Nanobody design against the addiction module toxin RelE

The target was the addiction module toxin RelE from Enterobacterales, possibly a single domain of it.

Target sequence: MGVYKARRFSQSTKKLGIHDKVLMAAAEEVMQGIWEADLGSGVIKKRLPLQQGKSGGARTIIFFKSANHVFFYDGWSKSGLSSKGTKEIEDDELAAYKKMANAFLAFSNKQIEDLIETGFLIEVKNER

Starting nanobody, numbered sequentially like the target and not by an antibody scheme: QVQLQESGGGLVQAGGSLRLSCAASGSISAFSILGWYRQAPGKLRELVAAIISSGETNYADSVKGRFTISRDNAKNTVYLQMNSLKAEDTAVYYCNARRFLDGGSPRYWGQGTQVTVSS

All structures and changes in binding described here were predicted by computer, and none was observed in an experiment.

The first variant changed the binder's E to L at position 56, in CDR2, and was inferior to the starting design by the score. E56 had formed a salt bridge with the target's R7 and rested against R7 and F120. With leucine, the model could not place the nanobody reliably. Leucine has no charge to pair with arginine, so losing the salt bridge was a likely cause. The starting design remained the running best.

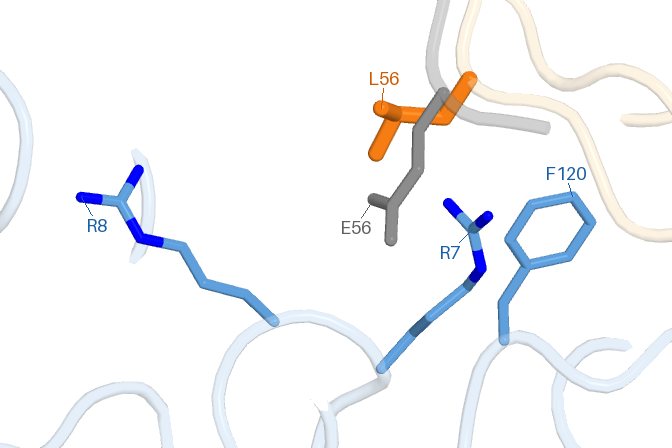
E to L at position 56 near the target's R7, R8 and F120, with the old side chain gray, the new one orange and target residues blue. These views use one predicted model apiece and draw its polar contacts as dashes; the discussion ignores those that don't recur across predictions.

The next variant combined I to F at position 52 with E to Q at position 56, both in CDR2. By the score it was far inferior to the running best. I52 had lain against the target's F120, which E56 also touched, and no dependable binding arrangement emerged after the change. A bulkier ring may have crowded F120, while glutamine gave up the charge facing R7. This variant alone could not separate the two effects.

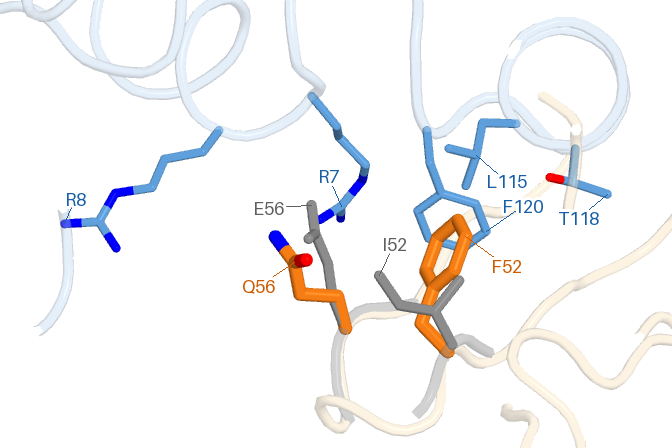
I to F at position 52 and E to Q at position 56, overlaid on the earlier design's pose, with the target's R7, R8, L115, T118 and F120.

Replacing F with S at position 100, in CDR3, gave a variant far inferior by the score. The phenylalanine had covered the target's F107 and the helical residues Q111, D114 and L115. With serine, the position of the nanobody became uncertain. A small polar side chain presumably left this broad, partly nonpolar patch uncovered.

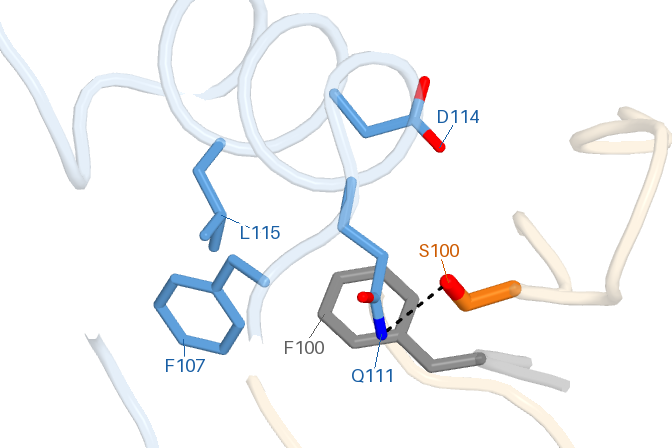
F to S at position 100, with the target's F107, Q111, D114 and L115.

A variant with F to W at position 100 proved superior by the score. Tryptophan kept the contacts with the target's F107, Q111, D114 and L115 and added a hydrogen bond to D114. Its indole offers both a wide aromatic face and an NH donor, which plausibly suited a patch where nonpolar residues adjoin a carboxylate. Elsewhere, the binder's E56 no longer rested against the target's R7. This variant became the running best, and W100 was carried forward.

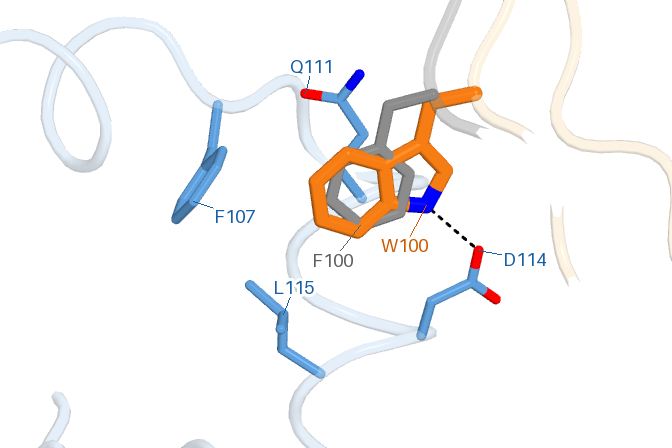
F to W at position 100, with the target's F107, Q111, D114 and L115.

With N to E at position 58, in CDR2, the design was inferior to the running best by the score. N58 had hydrogen-bonded to the target's R7 and to the backbone of T118, while lying against R7, G119 and F120. Glutamate kept that packing and formed a salt bridge with R7, but lost the backbone bond. The binder's E56 also lost touch with F120, and W100 stopped resting against D114. An amide can donate a hydrogen bond and a carboxylate cannot, so the new charge pair may have cost more than it added.

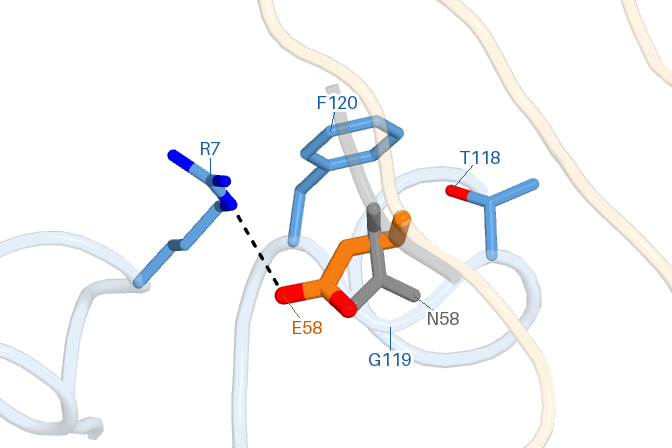
N to E at position 58, with the target's R7, T118, G119 and F120.

The replacements N to D at position 58 and R to F at position 98 came together, and the result was far inferior by the score. The binder's R98, in CDR3, had lain against the target's D114 and formed salt bridges with D114 and E117. The model found no convincing complex for this variant. Aspartate, like glutamate, lacked the donor of N58, and phenylalanine removed a positive charge from an acidic helix face. Either loss could have been responsible.

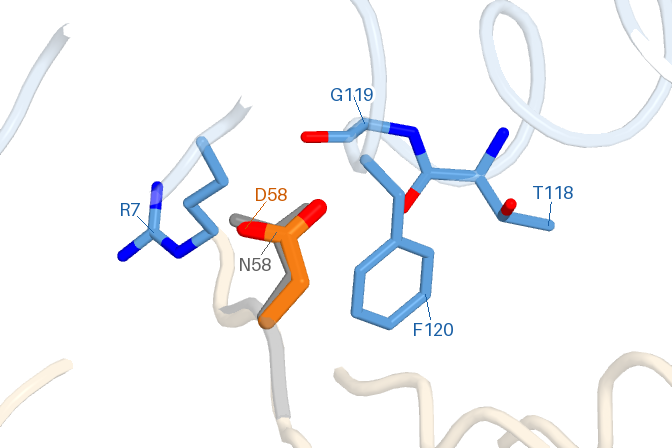
N to D at position 58, overlaid on the earlier design's pose, with the target's R7, T118, G119 and F120.

Another variant paired E to A at position 56 with R to D at position 98. The score marked it as far inferior to the running best, and its placement on the target was unreliable. Alanine removed most of a side chain that had touched the target's F120. Aspartate put a negative charge where arginine had paired with the target's D114 and E117. Repulsion was a reasonable explanation, although neither replacement was tested alone.

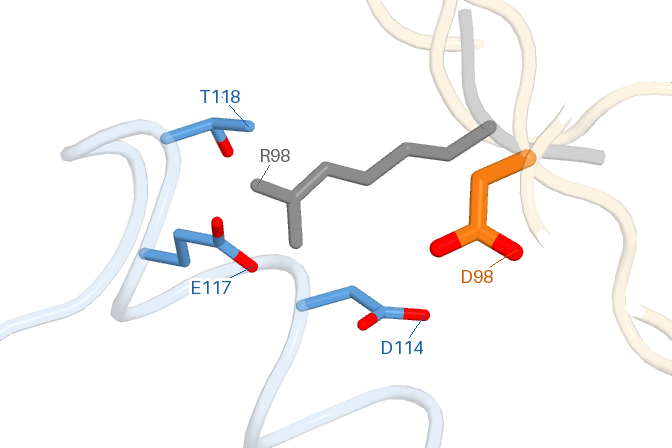
R to D at position 98, with the target's D114, E117 and T118.

Changing T to I at position 57, in CDR2, left the design about level by the score. Both residues hydrogen-bonded to the target's R7 through their own backbone, which probably explained why the side chain mattered little. The running best kept T57.

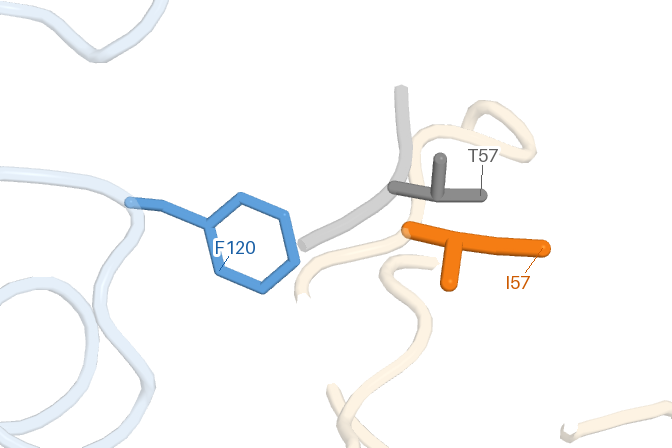
T to I at position 57, with the target's F120.

The variant with I to V at position 33, in CDR1, was far inferior by the score. I33 had sat against D114 and T118 on the target's helix, and with valine the model did not settle on a trustworthy complex. Valine is just one carbon smaller, so the size of the loss suggested that this spot needed a close fit.

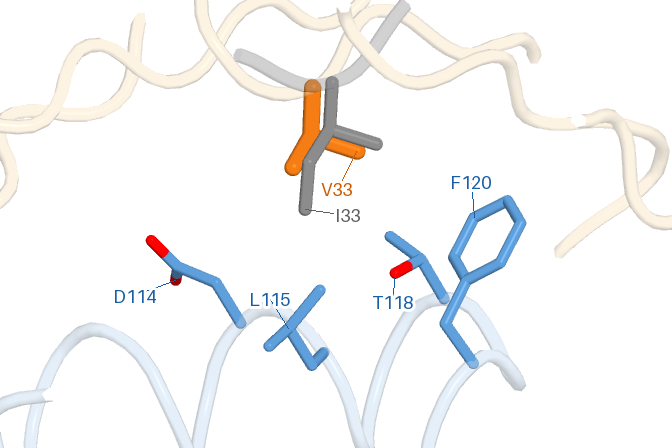
I to V at position 33, with the target's D114, L115, T118 and F120.

Replacing W with T at position 100 made the design far inferior by the score. Tryptophan had spanned the target's F107, Q111, D114 and L115 and hydrogen-bonded to D114, whereas threonine yielded no reliable arrangement. As with serine, a hydroxyl on a short side chain was apparently no substitute for an aromatic surface.

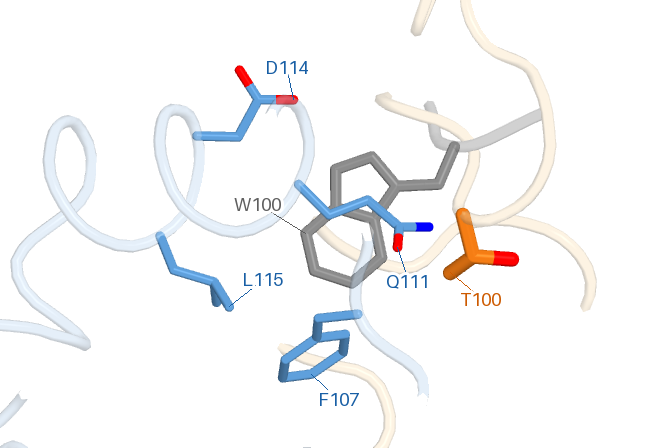
W to T at position 100, with the target's F107, Q111, D114 and L115.

A variant carrying I to L at position 33 and I to V at position 52 came out inferior by the score. L33 kept the contacts with the target's D114 and T118 and also reached F120, while V52 still touched F120. The binder's S105 gained a hydrogen bond to D114. These contacts did not explain the decline. A less exact fit was possible at either position, and both isoleucines stayed.

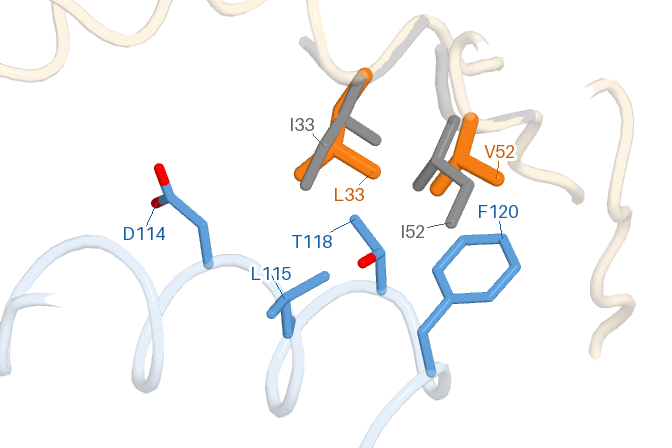
I to L at position 33 and I to V at position 52, with the target's D114, L115, T118 and F120.

Two CDR3 replacements, R to K at position 98 and L to I at position 101, together gave a variant superior by the score. Lysine still lay against the target's D114 and kept the salt bridge with E117, but lost the one with D114. Neither residue at 101 touched the target consistently. Elsewhere, the binder's framework Y37 gained a hydrogen bond to E117, and S105 gained one to D114. The slimmer lysine may have preserved the charge while leaving room for these neighbours, but neither replacement could be credited alone. Both joined W100 in the new running best.

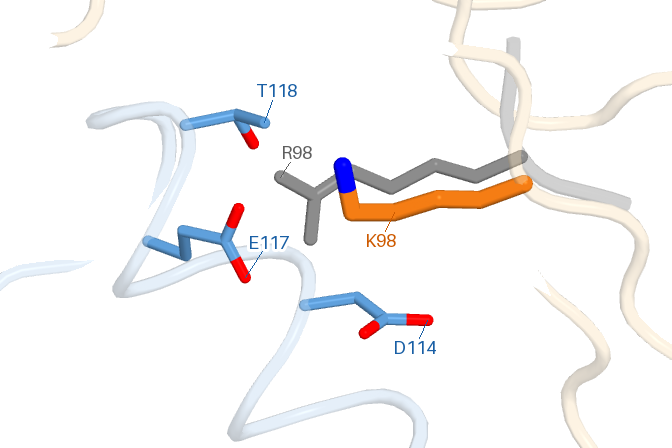
R to K at position 98, with the target's D114, E117 and T118.

On its own, I to F at position 52 was far inferior to the running best by the score. Isoleucine had rested against the target's F120, and with phenylalanine the binding arrangement was again uncertain. This replacement was therefore enough to cause a large predicted loss, probably because the space beside F120 could not take another ring.

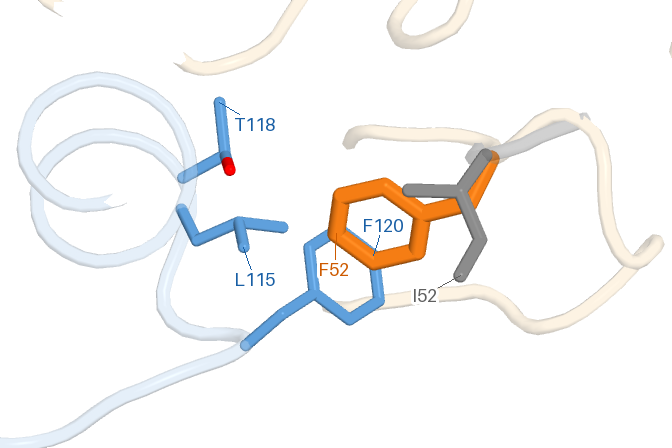
I to F at position 52, overlaid on the earlier design's pose, with the target's L115, T118 and F120.

With T to E at position 57, the variant was neither clearly superior nor inferior by the score. The backbone hydrogen bond to the target's R7 was no longer present, and glutamate only grazed R7 and F120. Together with the isoleucine result, this suggested a tolerant position whose backbone bond was not essential. T57 was retained.

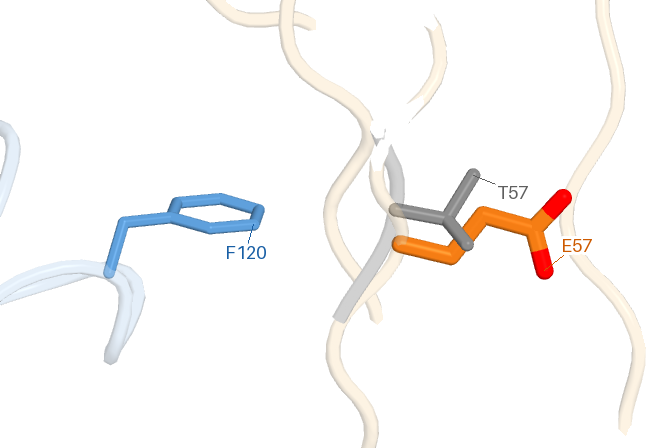
T to E at position 57, with the target's F120.

The replacement of P with Y at position 106, in CDR3, was superior to the running best by the score. Neither residue made a persistent contact with the target, but the backbone of the binder's G104 gained a hydrogen bond to the target's Q111. Proline restricts the backbone, so replacing it may have let the loop settle closer to the helix. Y106 was carried forward.

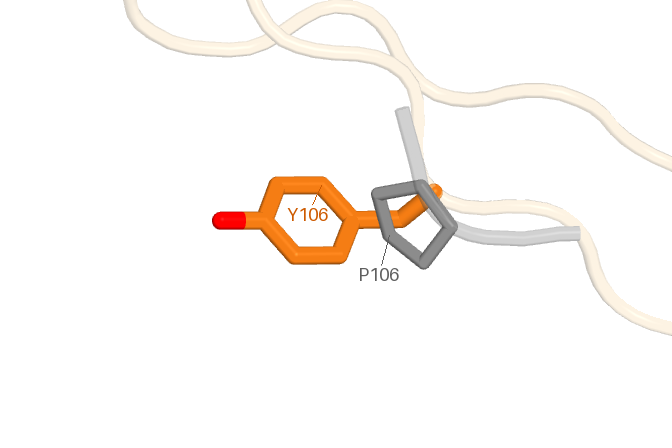
P to Y at position 106, with no target residue near enough to be drawn.

That variant was the best overall, differing from the start by K98, W100, I101 and Y106. It was far superior to the starting design by the score, and its interface was predicted with moderate confidence.

Final sequence: QVQLQESGGGLVQAGGSLRLSCAASGSISAFSILGWYRQAPGKLRELVAAIISSGETNYADSVKGRFTISRDNAKNTVYLQMNSLKAEDTAVYYCNAKRWIDGGSYRYWGQGTQVTVSS

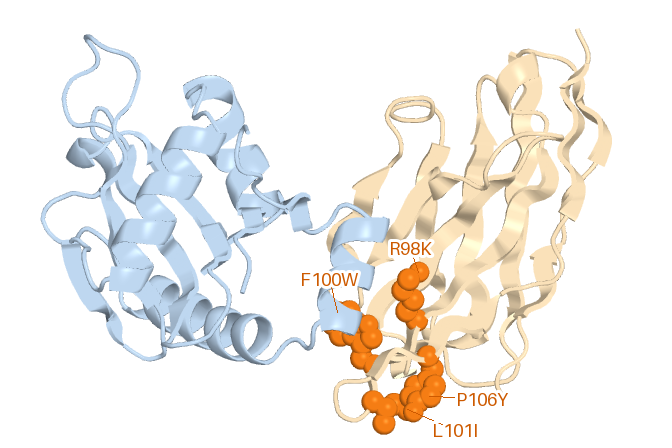
The whole final complex, with the target pale blue, the binder pale orange and the side chains that differ from the start as orange spheres.

On the target's helix, the predictions favored a large aromatic residue at binder position 100 to cover Q111, D114, L115 and nearby F107, with tryptophan the best of those tried. They favored a positive charge at 98 facing the acidic D114 and E117, supported by the binder's R107 and by hydrogen bonds from Y37 and S105. Around the target's T118 and F120, the preferred residues were isoleucines at 33 and 52, alongside the unvaried L47 and A50. Near the target's R7, they were glutamate at 56 and asparagine at 58, whose amide also reached the T118 backbone. Position 57 tolerated different side chains, and tyrosine was favored over proline at 106, probably through the shape of the loop. The predictions argued against small polar residues at 100, valine at 33, phenylalanine at 52, leucine at 56 and an acid at 58. Removing or reversing the charge at 98 also looked unfavorable, although it was tried only alongside other replacements.